The surface our antibody covered was mostly helix, edged by loops and a stretch of strand, with charged side chains scattered among polar and nonpolar ones. It belonged to a DUF3343 domain-containing protein from Eubacteriales Family XIII, Incertae Sedis.

The target: MSRANLEDSFFAMVFSCTTDTIETERTMQKNFKTMIIPTPREISKSCGFAIRFSDVDEEALVQSARGLEVPHALYRLSAKDEGGMRTARLIEDVS

The starting antibody Fv: VH: QVQLQQWGAGLLKPSETLSLTCGVYGESISGKLWSWVRQPPGKRLEWIGEIFNRGITNYHPSLKSRVTISLDMSKNQFSLNLTSVTAADTAVYFCARLGALSPRSKGPWGQGTLVTVSS VL: DIQMTQSPSFVSASVGDRVTITCRASQGIGSFLAWYQQKPGKAPKLVIYAADDLKSGVPSRFSGSGSGTEFTLTISSLQPEDFATYYCQHYLYTISFGQGTKLEIK

The predicted pose of the binder on its target:
Amino acid sequence: MSRANLEDSFFAMVFSCTTDTIETERTMQKNFKTMIIPTPREISKSCGFAIRFSDVDEEALVQSARGLEVPHALYRLSAKDEGGMRTARLIEDVS
Amino acid sequence: QVQLQQWGAGLLKPSETLSLTCGVYGESISGKLWSWVRQPPGKRLEWIGEIFNRGITNYHPSLKSRVTISLDMSKNQFSLNLTSVTAADTAVYFCARLGALSPRSKGPWGQGTLVTVSS
Amino acid sequence: DIQMTQSPSFVSASVGDRVTITCRASQGIGSFLAWYQQKPGKAPKLVIYAADDLKSGVPSRFSGSGSGTEFTLTISSLQPEDFATYYCQHYLYTISFGQGTKLEIK
């Protein structure tokens, strides 16, 4: 088992516009380890940027996301496989 | 502008069921957390519970056995039922949207309903 | 179960005074903290969210600070409309409120 595969997984939150991504990340970085990244290719149909969450308590992240008043979707991205691909699993879509 | 208006019976006898409804105006109820809070006379605010979409609820542990919060998408309303009331349930009850994570959070509250449980 | 404790429970102050209200959480809540103002017979109104972010339309004399377990609400120069009861509220996992701080005119 590759330890890098386990540590390389993360949560991503996507928005309908870049302004929402930036404003939400600013507030959420107070409580979560966040990074703005280009939207992962495994999350199709979305352009622009997403919020990556690292080292998070999933329950806290999910509950916090439900308090947002802007449309968003939260995904779990697996570690990369040998082909460099991740699986994107939708956790919640609030659009 | 989002507005919450609430209604329901304000005078109950012990063992009856408290039933309140909150109407949401100015936006869809879907996709947001909706809460019930109460305040006994002269005491602190007490969170009762919340609902997200049609079936995800979270209740205060001390009330969980007696509380049901429901959401009606067609009427854009959500409701509170609290069974087996006693005098300890006398309070002003509010519907609200709690928890603010962004600059655009509005945090609307209903006007409050005094519920009195008589002996 | 996260308990919120406010201090003081009561403040007597004059218009123009600076007031600081403290809220302590029984365990770390990061910045998942809000402050509410409530006047008699009215619903609470949100003042501060995310520990230190001012809600739109709230006067700049209000400010919040803190993270983790200790938080403060400060009103830099009291106005007549600021006399009310103030509650802190956490929203990590569940929600609970402090017991309130009643701010009265001296």

Every structure and binding verdict here came from computation, not experiment. We numbered each chain sequentially and compared each mutant with the incumbent, the best design up to then.

## Heavy-chain G99Y, light-chain Y49F

According to the prediction, this pair made the binder better at holding the target. In CDR-H3, glycine had only grazed target G67, whereas tyrosine lay against it and hydrogen-bonded to target Q63. Framework position 49 made no lasting contact either way, and some light-chain contacts with target K30 and R26 disappeared. The tyrosine's reach was the likelier explanation, though untested alone. This became the incumbent.

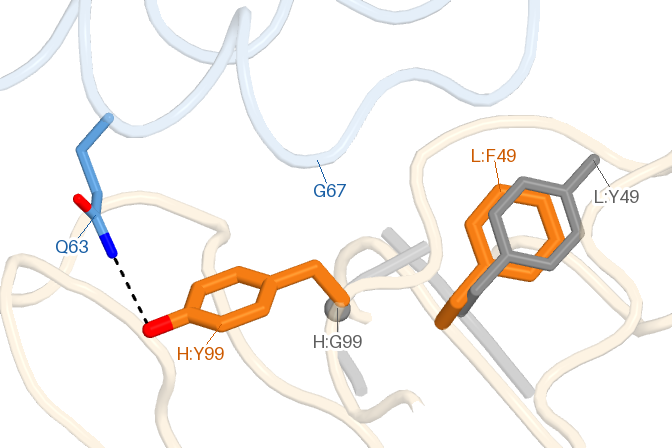
Heavy-chain G99Y and light-chain Y49F with target Q63 and G67; old side chains are gray, new ones orange and target residues blue. In every panel, a dashed line is a polar contact in that particular model; only those that persist from model to model count as bonds in the text.

## Light-chain D53N and Y93D

This mutant was predicted to lose a great deal of affinity. D53 had formed a salt bridge with target K30, while Y93 had hydrogen-bonded to target D57 and Q63 and rested against E59 and A60. The mutant could not be placed reliably, so we could only infer that removing a charge beside lysine, or adding an acid among acids, was costly.

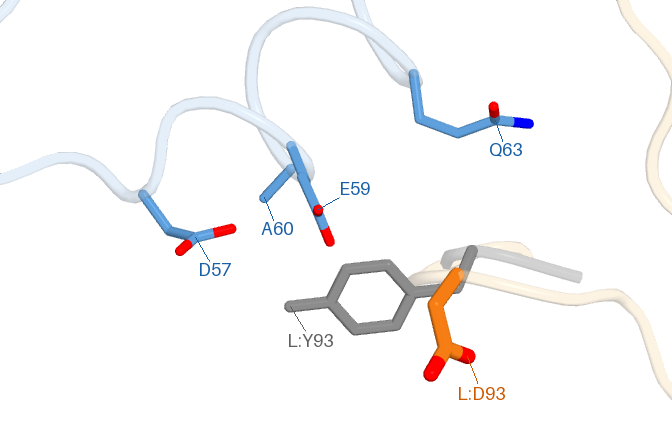
Light-chain Y93D with target D57, E59, A60 and Q63.

## Light-chain S31H

What S31H did to modelled binding was strengthen it. Serine in CDR-L1 had offered only a backbone hydrogen bond to target N31. Histidine kept that, leaned against target K30 and hydrogen-bonded to its backbone. A ring able to both pack and hydrogen-bond apparently suited this spot, and the mutant became the incumbent.

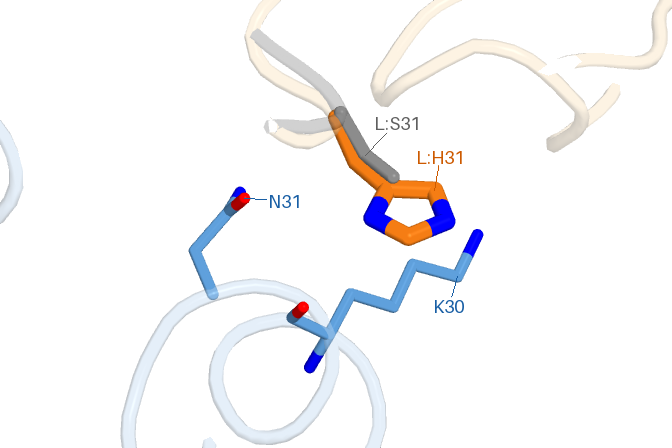
Light-chain S31H with target K30 and N31.

## Heavy-chain L101M, light-chain Y93D

The computed outcome, against the incumbent, was a loss. Methionine preserved leucine's contacts with target T27, G67 and L68, but not S64. Aspartate gave up the tyrosine's hold on target D57, E59 and A60, leaving a backbone hydrogen bond to Q63. Heavy-chain E50 and Y99 also lost their bonds to target Q63. Suspicion again fell on the acid, though it had company.

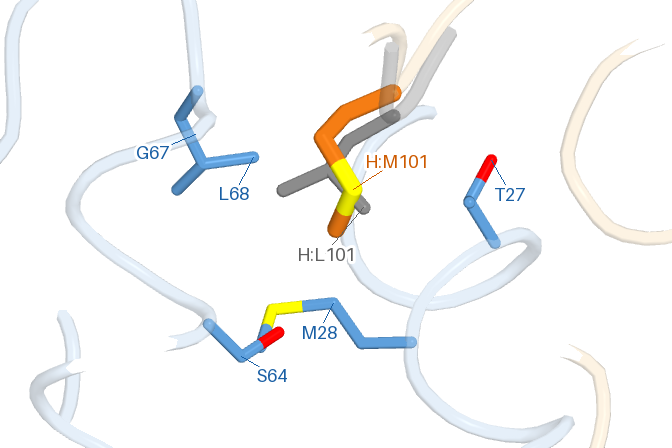
Heavy-chain L101M with target T27, M28, S64, G67 and L68.

## Heavy-chain Y99S, light-chain D53S

On this prediction, the two serines would make binding weaker. Heavy-chain S99 lost the hydrogen bond to target Q63 and scarcely reached G67. Light-chain S53 reduced the salt bridge with target K30 to a hydrogen bond, and heavy-chain K106 lost a backbone bond to target E69. We could not apportion the cost.

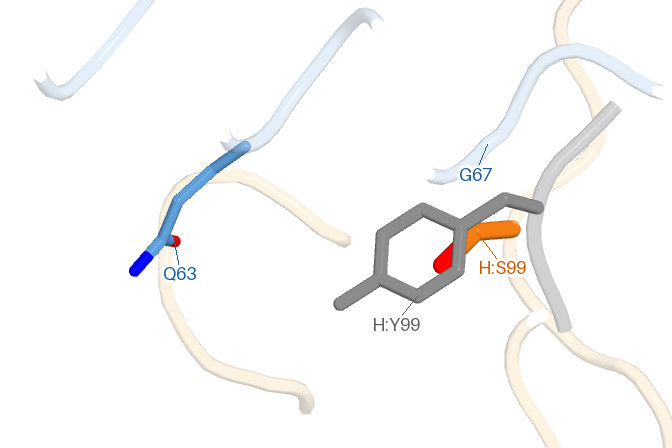
Heavy-chain Y99S with target Q63 and G67.

## Light-chain L92G

According to the prediction, L92G made the binder far worse at holding the target. Leucine had merely brushed target A60, and glycine brushed Q63, so contacts did not explain this. Perhaps leucine supported the shape of CDR-L3, next to Y93, and glycine left the loop too flexible.

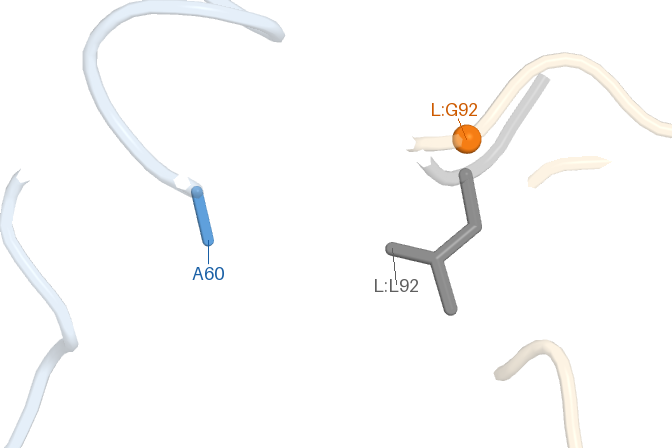
Light-chain L92G with target A60.

## Heavy-chain L33S, light-chain G30N

This mutant was expected to keep roughly the incumbent's affinity. Asparagine turned a glancing contact with target N31 into packing and hydrogen bonds, while serine largely surrendered leucine's contact with target R66. Heavy-chain R97 and R104 also lost contacts with target E69 and D20, respectively. Gains and losses may have cancelled, and the incumbent stayed.

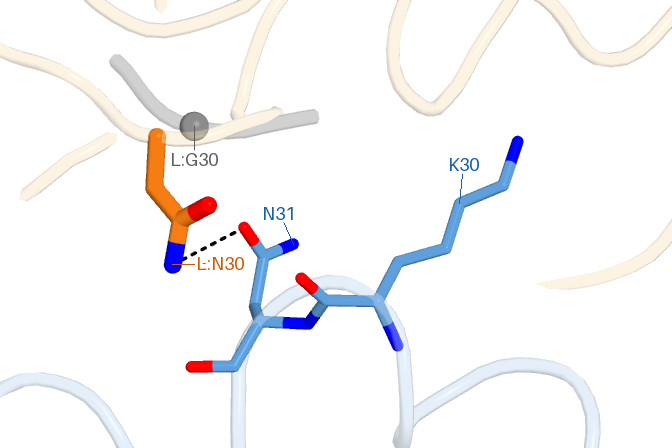
Light-chain G30N with target K30 and N31.

## Heavy-chain R104I, light-chain L92F

What these mutations did to predicted binding was weaken it. Arginine had formed salt bridges with target D20 and E23, whereas isoleucine only skimmed E69. Phenylalanine made no lasting target contact. The lost charge was one possible cause, but so was disturbing light-chain L92 again.

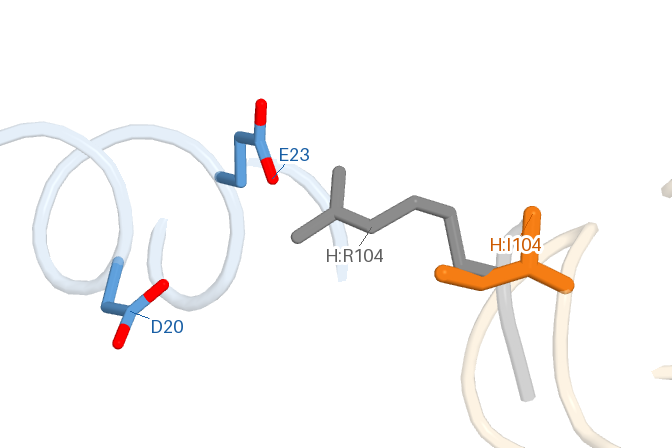
Heavy-chain R104I with target D20 and E23.

## Light-chain H31E and F32T

The modelled outcome, relative to the incumbent, was a heavy loss. Histidine had engaged target K30 and N31, and the phenylalanine had nestled against target N31, F32 and S64. No trustworthy arrangement emerged for the mutant. Removing both rings plausibly stripped away packing that an acid near target K30 could not replace.

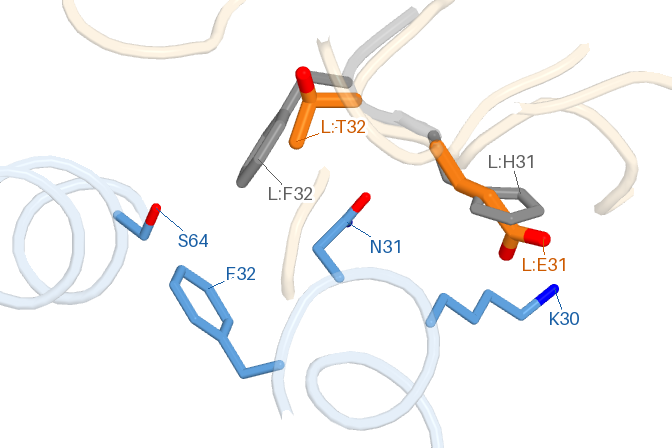
Light-chain H31E and F32T with target K30, N31, F32 and S64.

## Heavy-chain L101K and R104P

On this prediction, the pair would make binding weaker. Lysine lay against target Q63 and S64, abandoning leucine's contacts with T27, G67 and L68. Proline lost arginine's salt bridges and found no partner, while heavy-chain E50 and Y99 lost their bonds to target Q63. A long, charged side chain may have fitted poorly in the uncharged patch around position 101.

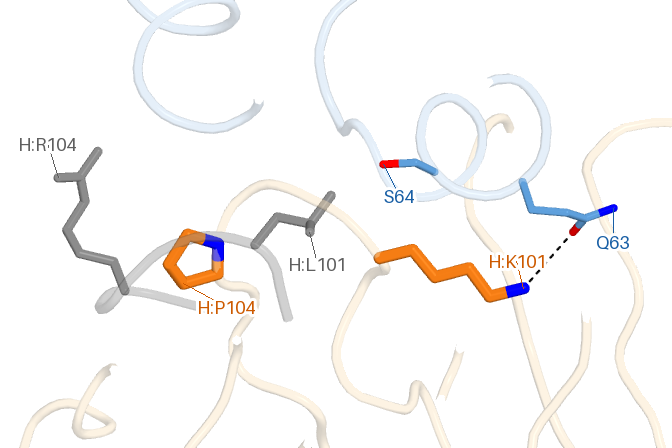
Heavy-chain L101K and R104P with target Q63 and S64, the old binder laid onto the new pose.

## Heavy-chain I56K, light-chain D52Q

According to the prediction, these left the binder about as good at holding the target. Isoleucine had rested against target R66. Lysine gained a salt bridge with target E92 but brought its positive charge close to R66, and glutamine dropped the salt bridge with target K30. The new charge pair seemed offset by these costs, so the incumbent stayed.

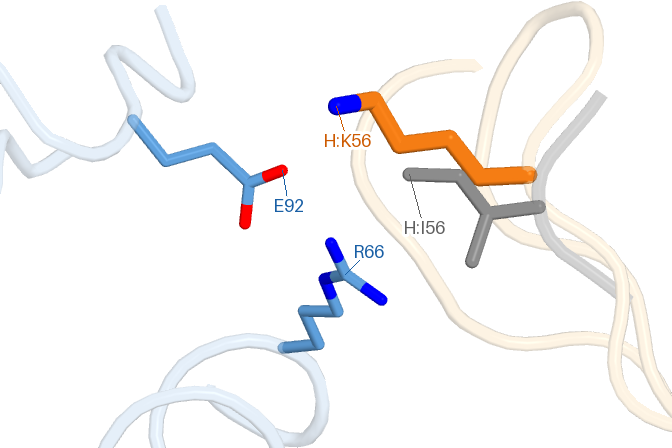
Heavy-chain I56K with target R66 and E92.

## Heavy-chain Y99N and L101T

This mutant was predicted to gain affinity. Asparagine only grazed target Q63 and G67, so the tyrosine's hydrogen bond had been dispensable here. Threonine gave up leucine's contacts with target T27 and S64, but stayed against G67 and hydrogen-bonded to the backbone of G67 and L68. Smaller side chains may have seated the loop better. The pair entered the incumbent together.

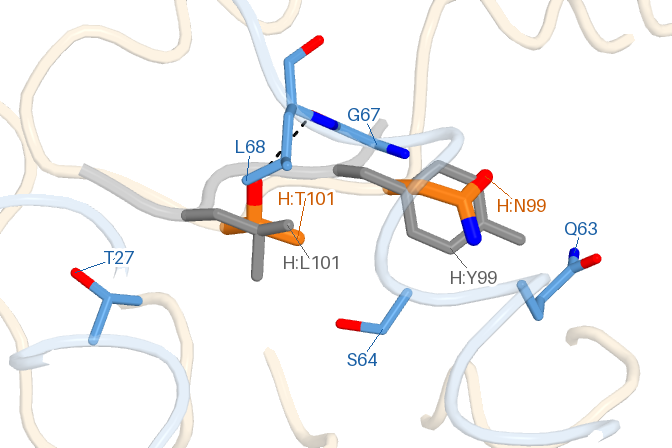
Heavy-chain Y99N and L101T with target T27, Q63, S64, G67 and L68.

## Heavy-chain A100G and T101P

What these mutations did to computed binding was strengthen it. Glycine brushed target G67, where alanine had made no lasting contact. Proline exchanged threonine's hydrogen bonds for packing against target T27, M28, G67 and L68. Heavy-chain S102 and R104 now engaged target E69, and heavy-chain E27 no longer crowded its charge, although heavy-chain R97 and R104 lost salt bridges. Flexible glycine beside rigid proline probably reshaped the loop, and this became the incumbent.

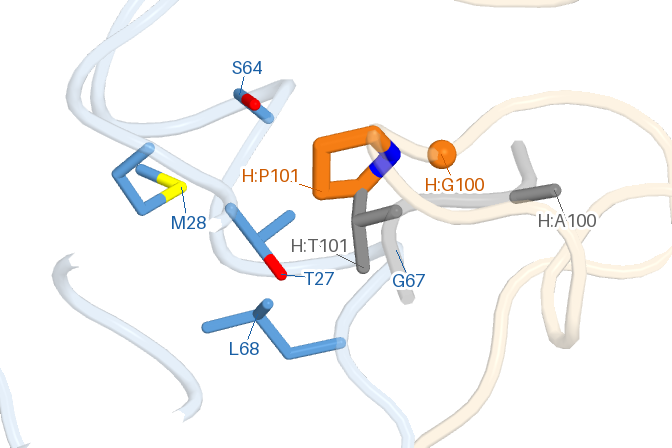
Heavy-chain A100G and T101P with target T27, M28, S64, G67 and L68.

## Heavy-chain R104N

The predicted outcome, against the incumbent, was a wash. Asparagine rested against target E69 just as arginine had. With no salt bridge left at this position, the charge apparently contributed little. The incumbent kept its arginine.

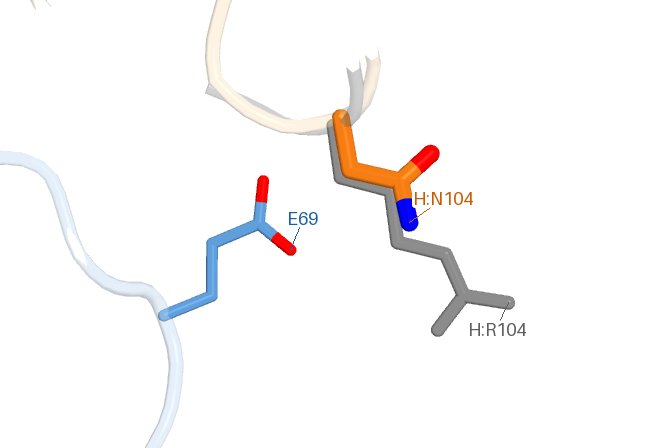
Heavy-chain R104N with target E69.

## Heavy-chain P101L, light-chain Y93R

On this prediction, the pair would make binding much weaker. Leucine only skimmed target T27 and G67, losing proline's snug fit, and heavy-chain S102 and R104 let go of target E69. Arginine formed a salt bridge with target D57 and still met E59, but lost tyrosine's contacts with A60 and Q63. Matching the charge evidently did not cover the combined losses.

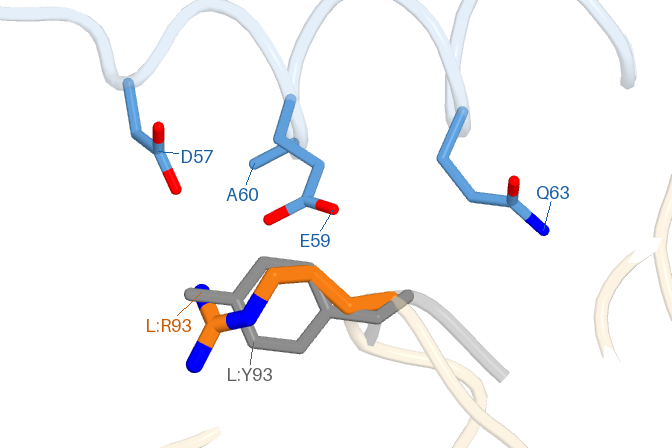
Light-chain Y93R with target D57, E59, A60 and Q63.

## What this target wanted

The best design was the one that acquired heavy-chain A100G and T101P: VH: QVQLQQWGAGLLKPSETLSLTCGVYGESISGKLWSWVRQPPGKRLEWIGEIFNRGITNYHPSLKSRVTISLDMSKNQFSLNLTSVTAADTAVYFCARLNGPSPRSKGPWGQGTLVTVSS VL: DIQMTQSPSFVSASVGDRVTITCRASQGIGHFLAWYQQKPGKAPKLVIFAADDLKSGVPSRFSGSGSGTEFTLTISSLQPEDFATYYCQHYLYTISFGQGTKLEIK

Relative to the start, it carried heavy-chain G99N, A100G and L101P, with light-chain S31H and Y49F. Its predicted binding was far better, and its interface was modelled with confidence.

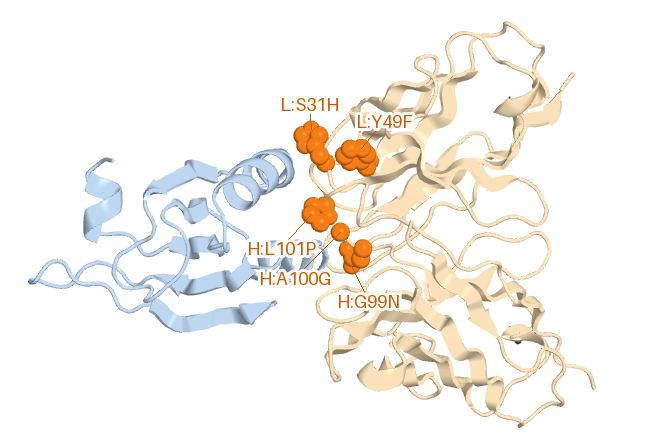
The final complex, with the target pale blue, the binder pale orange and side chains that differ from the start as orange spheres.

In the heavy chain, the predictions favored a compact proline at 101, following glycine, against target T27, M28, G67 and L68. Nonpolar L33, F52 and I56 covered target R66, while E50 and S102 hydrogen-bonded to target Q63 and E69, respectively. Position 104 ultimately needed no charge.

In the light chain, they favored rings at 31 and 32 against target K30, N31 and F32, acids facing target K30, especially at 53, and tyrosine at 93 across target D57, E59 and A60.

They argued against replacing light-chain L92, despite its slight contact. Charged residues at light-chain 93 and lysine at heavy-chain 101 also looked best avoided, although those were only tested alongside other mutations. Overall, the predictions favored close fit and well-placed hydrogen bonds over extra salt bridges.